The starting design is an antibody Fv modelled against a largely helical surface of a bacterial protein, the antitoxin Xre/MbcA/ParS-like toxin-binding domain-containing protein. Every structure and every effect on binding described here is a computational prediction, not a measurement.

Target sequence: MSIALKPNPLSDRSRVLSTAVVEAARRLGLGSTDLNAIIGTSQPSASRLLNGKYFIPEGSKTWELSAHFIRLYRSVSSLVGGNDELARSWLKSGNQAFDNRHPLEVVKRVDGLLHVCEYLDAHRARV

Starting design: VH: QVQLQQSGPRLVRPSQTLSLTCAISGDSISSRYVAWSWIRQSPSRGLEWLGRTYPLMSGSNEYAVSVKSRITVNPDTSRNQFTLQLNSVTPEDTALYYCAREYIRAPPLYIDYWGQGTLVTVSS VL: QSALTQPASVSGSPGQSITISCTGTSSDVGNIAALTWYQQHPDKAPKVLLYYVTNRQSGVSSRFSGSKSGNTASLTISGLQAEDQADYHCSSFFIGSELVFGGGTKLTVL

Predicted structure:
């Protein structure tokens, strides 16, 4: 029987990525309501993820969005010198590059998440 | 050491365009970790930030909502300077104008160098 | 009308401690998490004292300290000296946002 490869939620990479997502969410002060919208999963699954009862399957769409979410966290943290309070405030402050919308709301759509990451990468390259 | 030297007219008539230039020495306008801005100060409004340019990030200028429809900040990399243009001025635009360098490398986010200031009067 | 509100003036005698407040409106523009304090002597441009509420700029005396509680940041000057007589401005700055100044506080040393 030929079986196509499918996501493996118990792989080492799945556990490493899921741990990084939880840590980034915790540092950014994000609960399951915000996190589910960013990484493209349900609120119950995001809640289980945050409680260590779910792991993001390698190769899933949630995996791909989660990689960008981790990139977002690292870029914001670098922008503010590792100060979590400033990172949280930046996400909740109007930004003219996003028509004075909050970056936290912008990243809840896939195109917005990528756009904010590209914006931050441009600033990160300067720092 | 970084110095910001301002130039431009001190008297402008209402409805005209206020134009000021800030020449940079001791640093490059294309330097990393900085943005270049204009601030004005008046007795009635205190310090008022007007806008900034990021020379390394074209199309990324940011302006105060209060002047956004009338203001342009232009970098000139070949002359190592930047300019302020404020269109359609009124007497309410009378103020002491400063150019400034904003240091934006984390963790410091503040203005670390200011020009000498130019008092611009808008009157008939 | 500023998103950051400061008292118009404060006064103190040499050797005393004084506090200048800066209160945000909890709006995006009036966020005090990245609040900066500037000192401005007459006929001079402002200079930075503190950034990120509590961090002293290099060369600034330890007599200047900052704190916050709720939506109010405070600048405290201990051991007040005649040279501290100046205007003090708070500001809020985030990359991508406009820079906002408070209305300024005139400190008189009696």
């Amino acid at each position: 029987m030929s079986i196509a490869l499918k996501p493996n939620p118990l792989s080492d990479r799945s556990r490493v990525l899921s741990t990084a997502v939880v840590e980034a969410a915790r540092r950014l002060g994000l609960g399951s309501t915000d996190l589910n919208a960013i990484i493209g999963t349900s609120q119950p699954s995001a809640s289980r993820l945050l409680n260590g009862k779910y792991f993001i399957p390698e190769g899933s769409k949630t995996w791909e969005l989660s990689a960008h979410f981790i990139r977002l966290y690292r870029s914001v943290s670098s922008l503010v010198g590792g100060n979590d309070e400033l990172a949280r405030s930046w996400l909740k402050s109007g930004n003219q590059a996003f028509d004075n919308r909050h970056p936290l709301e912008v990243v809840k759509r896939v195109d917005g998440l990528l756009h904010v990451c590209e914006y931050l990468d441009a600033h990160r390259a300067r720092v | 050491q970084v110095q910001l030297q301002q130039s431009g007219p001190r008297l402008v008539r209402p409805s005209q365009t206020l134009s000021l230039t800030c020449a940079i020495s001791g640093d490059s306008i294309s330097s990393r970790y900085v943005a270049w801005s204009w601030i004005r100060q008046s007795p009635s409004r205190g310090l008022e930030w007007l806008g900034r340019t990021y020379p390394l990030m074209s199309g990324s200028n940011e302006y105060a909502v209060s002047v956004k429809s009338r203001i342009t900040v232009n970098p000139d990399t070949s002359r190592n300077q930047f300019t302020l243009q404020l269109n359609s001025v009124t007497p309410e635009d009378t103020a002491l104008y400063y150019c400034a360098r904003e240091y934006i490398r984390a963790p410091p986010l503040y203005i670390d160098y200011w020009g000498q200031g130019t008092l611009v009067t808008v009157s008939s | 009308q500023s998103a950051l509100t400061q008292p118009a003036s404060v006064s103190g005698s040499p050797g005393q401690s004084i506090t200048i407040s800066c209160t945000g409106t909890s709006s995006d523009v009036g966020n005090i998490a990245a609040l900066t304090w500037y000192q401005q002597h007459p006929d001079k441009a402002p200079k930075v004292l503190l950034y990120y509420v509590t961090n002293r700029q290099s060369g600034v005396s330890s007599r200047f300290s900052g704190s916050k509680s709720g939506n109010t940041a405070s600048l405290t000057i201990s051991g007040l000296q005649a040279e501290d007589q100046a205007d003090y401005h708070c500001s809020s700055f985030f990359i991508g946002s406009e820079l906002v100044f408070g209305g300024g506080t005139k400190l008189t040393v009696l």

Numbering is sequential along each chain and follows no antibody scheme. Binder residues are labelled heavy or light, and all others belong to the target.

The heavy chain covers the target's C-terminal end, where heavy R32, V34 and Y54 meet target R126 and heavy M57 lies against target A122 and H123. Heavy A106 touches target V80. In CDR-L3, light F94 and I95 rest among target L79, S89, W90 and H123. Light G96 and S97 join heavy E62 and Y63 at the target loop carrying G94 and Q96. Light D28 hydrogen-bonds to target H102, light Y52 touches target L86, and light K68 forms a salt bridge with target E85. Each mutant is built on and compared with the reference, meaning the best design so far, which is initially the starting design.

Heavy R32L replaces a CDR-H1 arginine that lies against target R126. The mutant is predicted to bind far less strongly than the reference. It cannot be placed reliably on the target, so the leucine's contacts are unknown. A long polar side chain may suit this site better than a branched hydrophobic one, but the structure cannot confirm that.

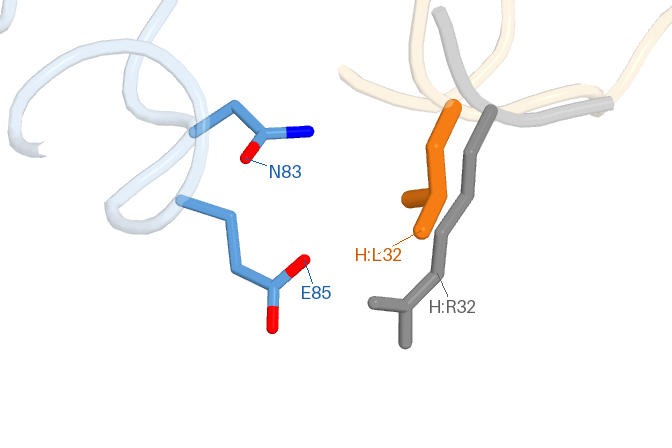
Heavy R32L, with the old binder overlaid on the new pose, the old side chain in gray, the new one in orange and target N83 and E85 in blue. The close-ups each come from a single predicted structure, whose polar contacts are dashed; some don't hold up in repeat predictions, and the text doesn't count them.

Heavy M57Y changes the CDR-H2 methionine resting on target A122 and H123. The replacement is predicted to destabilize the complex. The pose is again too uncertain to assign contacts. One possibility is that flexible methionine adapts to the helix surface where a rigid, bulkier ring cannot.

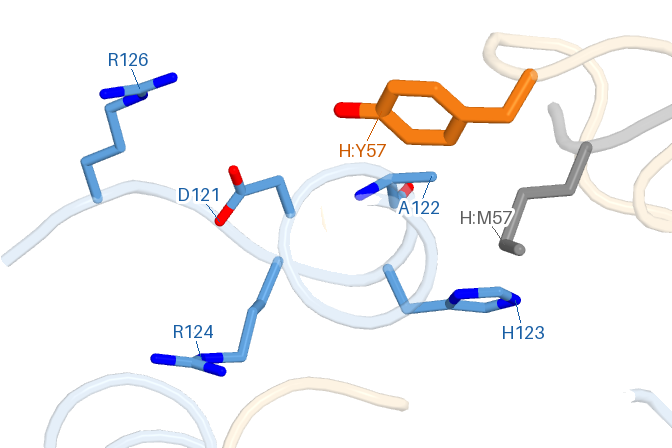
Heavy M57Y beside target D121, A122, H123, R124 and R126.

Light F93G removes a CDR-L3 ring that has no consistent contact with the target. The computed result is a probable gain in affinity, and this mutant becomes the reference. The glycine makes no lasting contact either, but heavy P107 now reaches target L79, V80 and W90, while heavy R32 leaves target R126. The benefit seems indirect: removing the ring may let CDR-H3 settle onto the hydrophobic patch.

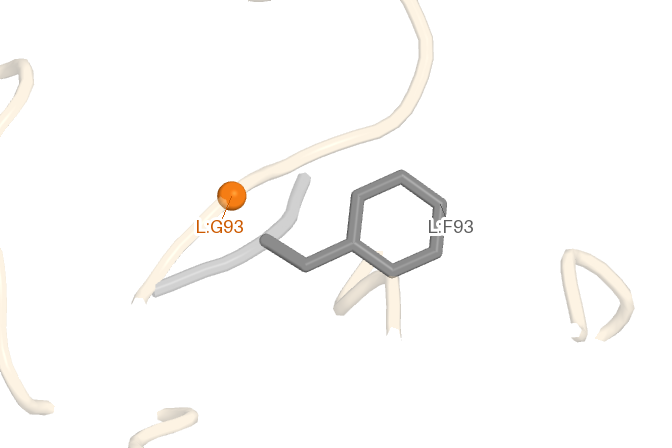
Light F93G, with no target residue near enough to be drawn.

Heavy Y33G removes a CDR-H1 tyrosine that only grazes target A125. The binder bearing it is predicted to engage the target more tightly than the reference does, and the replacement is carried forward. The glycine forms a backbone-to-backbone hydrogen bond with target R126. Heavy R32 returns to target R126 and bonds to the backbone of target A125, and heavy I104 meets target H123, although heavy P107 loses target W90. Glycine's small size and conformational freedom probably let the two main chains approach each other.

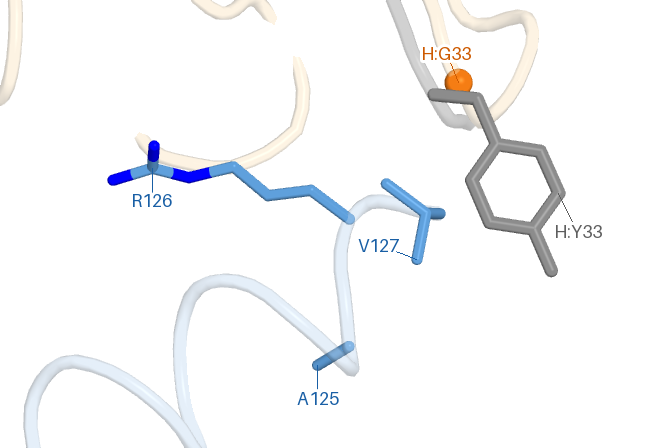
Heavy Y33G beside target A125, R126 and V127.

Heavy Y54Q replaces the CDR-H2 tyrosine that sits against target R126. This mutant is expected to bind far less strongly than the reference. The glutamine finds no stable partner, and contacts between heavy R105 and target V127 and between light F94 and target L86 disappear. A new backbone hydrogen bond from heavy L56 to target R126 and renewed contact between heavy P107 and target W90 do not compensate. The aromatic ring likely gives the target arginine a broad, flat surface that glutamine cannot supply.

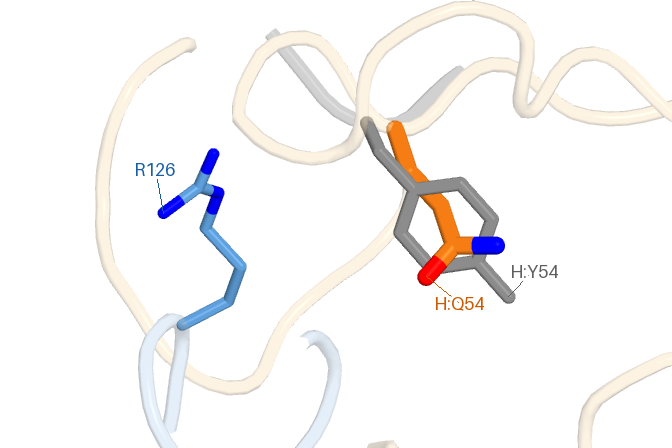
Heavy Y54Q beside target R126.

Light E98N exchanges a CDR-L3 glutamate, in marginal contact with target Q96, for a shorter neutral amide. The replacement leaves the predicted stability of the complex essentially unchanged and is not kept. The asparagine hydrogen-bonds to target Q96, and light I95 gains contact with target W90. The new bond may do little more than replace bonds to water.

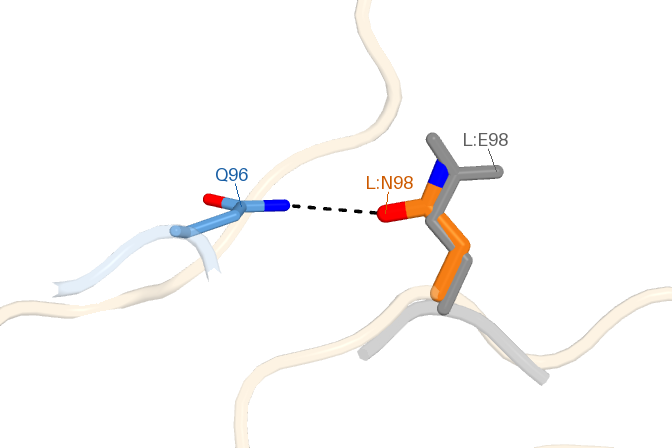
Light E98N beside target Q96.

Heavy D112V alters a CDR-H3 aspartate with no persistent target contact. The prediction is that affinity probably does not differ, so the reference stands. The valine also stays clear of the target, which likely explains why losing the charge matters little.

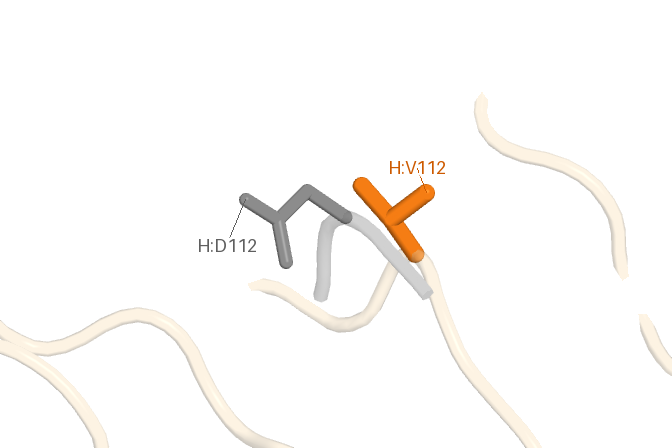
Heavy D112V, with no target residue within drawing range.

Light D28E lengthens a CDR-L1 aspartate that touches and hydrogen-bonds to target H102 and shares a backbone hydrogen bond with target K92. In the model, this binder engages the target about as tightly as the reference, which is retained. The glutamate still touches target H102, but the hydrogen bonds are lost, as is the contact of light S27 with target K92. Heavy P107 and light I95 both gain contact with target W90. Either these changes offset each other or the lost bonds contribute little.

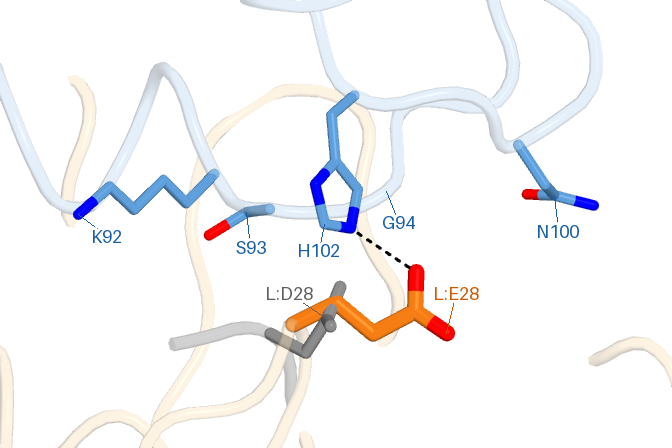
Light D28E among target K92, S93, G94, N100 and H102.

Light N31H replaces a CDR-L1 asparagine that hydrogen-bonds to target S89. The mutant is predicted to bind about as strongly as the reference and is not adopted. The histidine lies across target S89, K92 and S93, bonding to the K92 backbone and to S93, and heavy L56 gains contact with target R126. However, light S27 loses its contact with target K92, and light D28 loses its backbone bond to the same residue. The larger side chain appears to redistribute contacts along this polar stretch without net benefit.

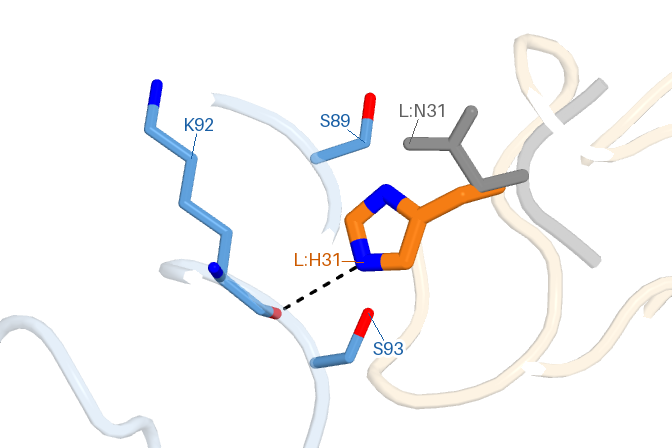
Light N31H beside target S89, K92 and S93.

Heavy G33V puts a branched side chain on the residue whose backbone bonds to that of target R126. The replacement is computed to destabilize the complex, so glycine stays. The valine holds no regular contact, heavy M57 loses target R126, and heavy I104 loses both its packing and its backbone bond with target H123. Since tyrosine and valine both rank below glycine, a bulky side chain here probably obstructs close backbone approach.

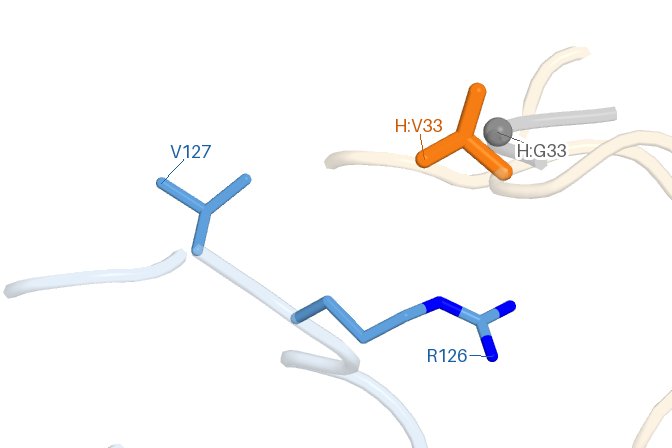
Heavy G33V beside target R126 and V127.

Heavy P107L changes the CDR-H3 proline that rests on target L79 and V80. The prediction points to a gain in affinity, and the mutant becomes the reference. The leucine keeps those contacts and extends to target V76 and W90. Heavy A106 gains a backbone bond to target H123, heavy L56 meets target R126, and light D28 meets target S93. Light S27 and D28 give up their interactions with target K92, and light I95 loses a backbone bond to target N95. Leucine likely fills the hydrophobic patch more completely than proline, outweighing those losses.

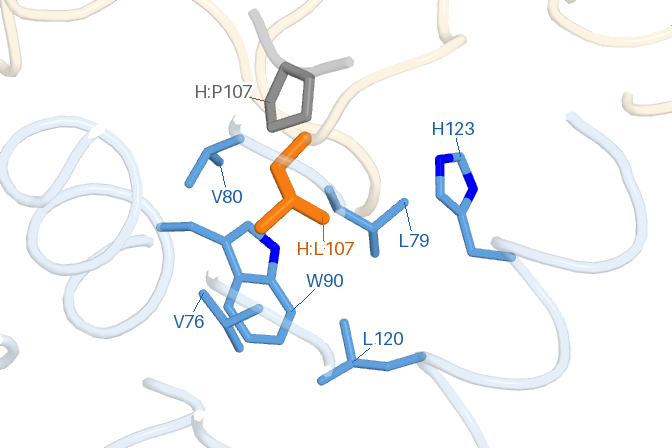
Heavy P107L among target V76, L79, V80, W90, L120 and H123.

Light F94I replaces the CDR-L3 phenylalanine spanning target L86, S89 and W90. The resulting binder is expected to engage the target less tightly than the reference does. The isoleucine retains target S89 and W90 but misses L86. Heavy L107 also loses target V76, and heavy A106 loses its bond to target H123. Hydrophobicity alone seems insufficient here, and the ring's reach may also help seat CDR-H3.

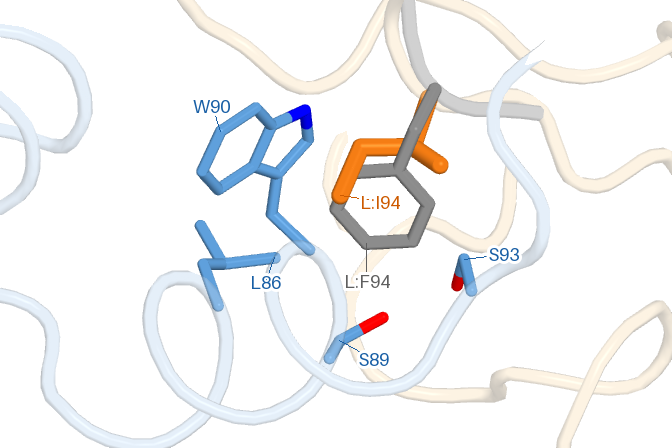
Light F94I beside target L86, S89, W90 and S93.

Light I95V shortens a CDR-L3 isoleucine that contacts target Y119 and H123. The mutant is modelled as binding about as strongly as the reference, which stays in place. The valine keeps target H123, loses target Y119 and makes a backbone bond to target W90. Heavy L107 gains target L120, while heavy A106 loses its bond to target H123. Small adjustments apparently absorb the loss of a methyl group.

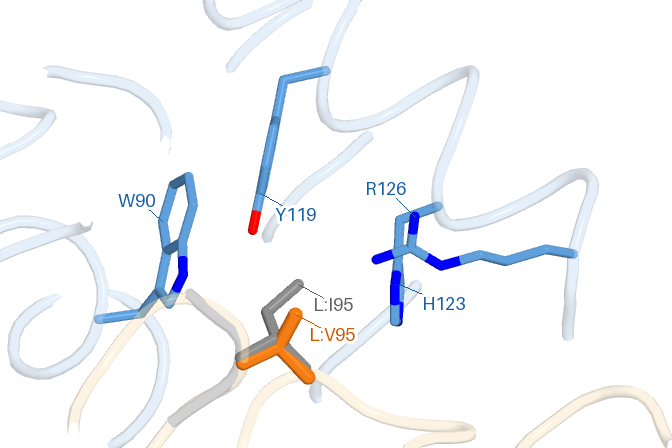
Light I95V among target W90, Y119, H123 and R126.

Heavy R105D reverses the charge of a CDR-H3 residue lying against target V127. The predicted stability of the complex is about the same, and the replacement is not kept. The aspartate only brushes target V127, and heavy L56 loses target R126, which suggests that neither contact contributes much.

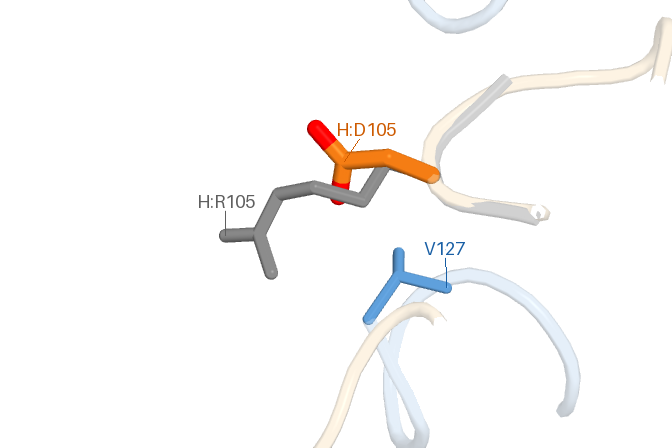
Heavy R105D beside target V127.

The best design overall combines light F93G, heavy Y33G and heavy P107L. It is predicted to bind far more strongly than the starting design, and its interface is modelled with confidence.

Final design: VH: QVQLQQSGPRLVRPSQTLSLTCAISGDSISSRGVAWSWIRQSPSRGLEWLGRTYPLMSGSNEYAVSVKSRITVNPDTSRNQFTLQLNSVTPEDTALYYCAREYIRALPLYIDYWGQGTLVTVSS VL: QSALTQPASVSGSPGQSITISCTGTSSDVGNIAALTWYQQHPDKAPKVLLYYVTNRQSGVSSRFSGSKSGNTASLTISGLQAEDQADYHCSSGFIGSELVFGGGTKLTVL

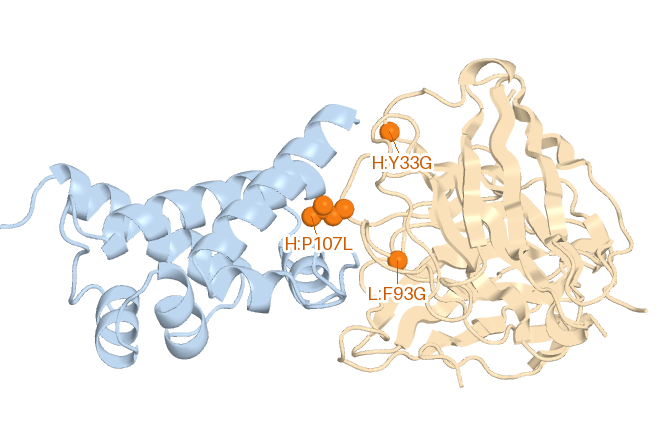
The whole final complex, with the target in pale blue, the binder in pale orange and the side chains that differ from the start as orange spheres.

Against this target, the predictions favor a binder that covers the hydrophobic helical patch while closely following the C-terminal end. On the patch, they favor leucine over proline at heavy 107, facing target V76, L79, V80 and W90, and phenylalanine at light 94, facing target L86, S89 and W90. Glycine at light 93 appears to help indirectly. Around target R126, they favor arginine at heavy 32, glycine at heavy 33 for backbone pairing, an aromatic tyrosine at heavy 54 and a flexible methionine at heavy 57.

The predictions disfavor leucine at heavy 32, bulk at heavy 33 or light 93, tyrosine at heavy 57, and loss of the ring at heavy 54 or light 94. Light 28, 31, 95 and 98 and heavy 105 and 112 tolerate the replacements tested, and new side-chain hydrogen bonds to target S93 or Q96 bring no predicted gain.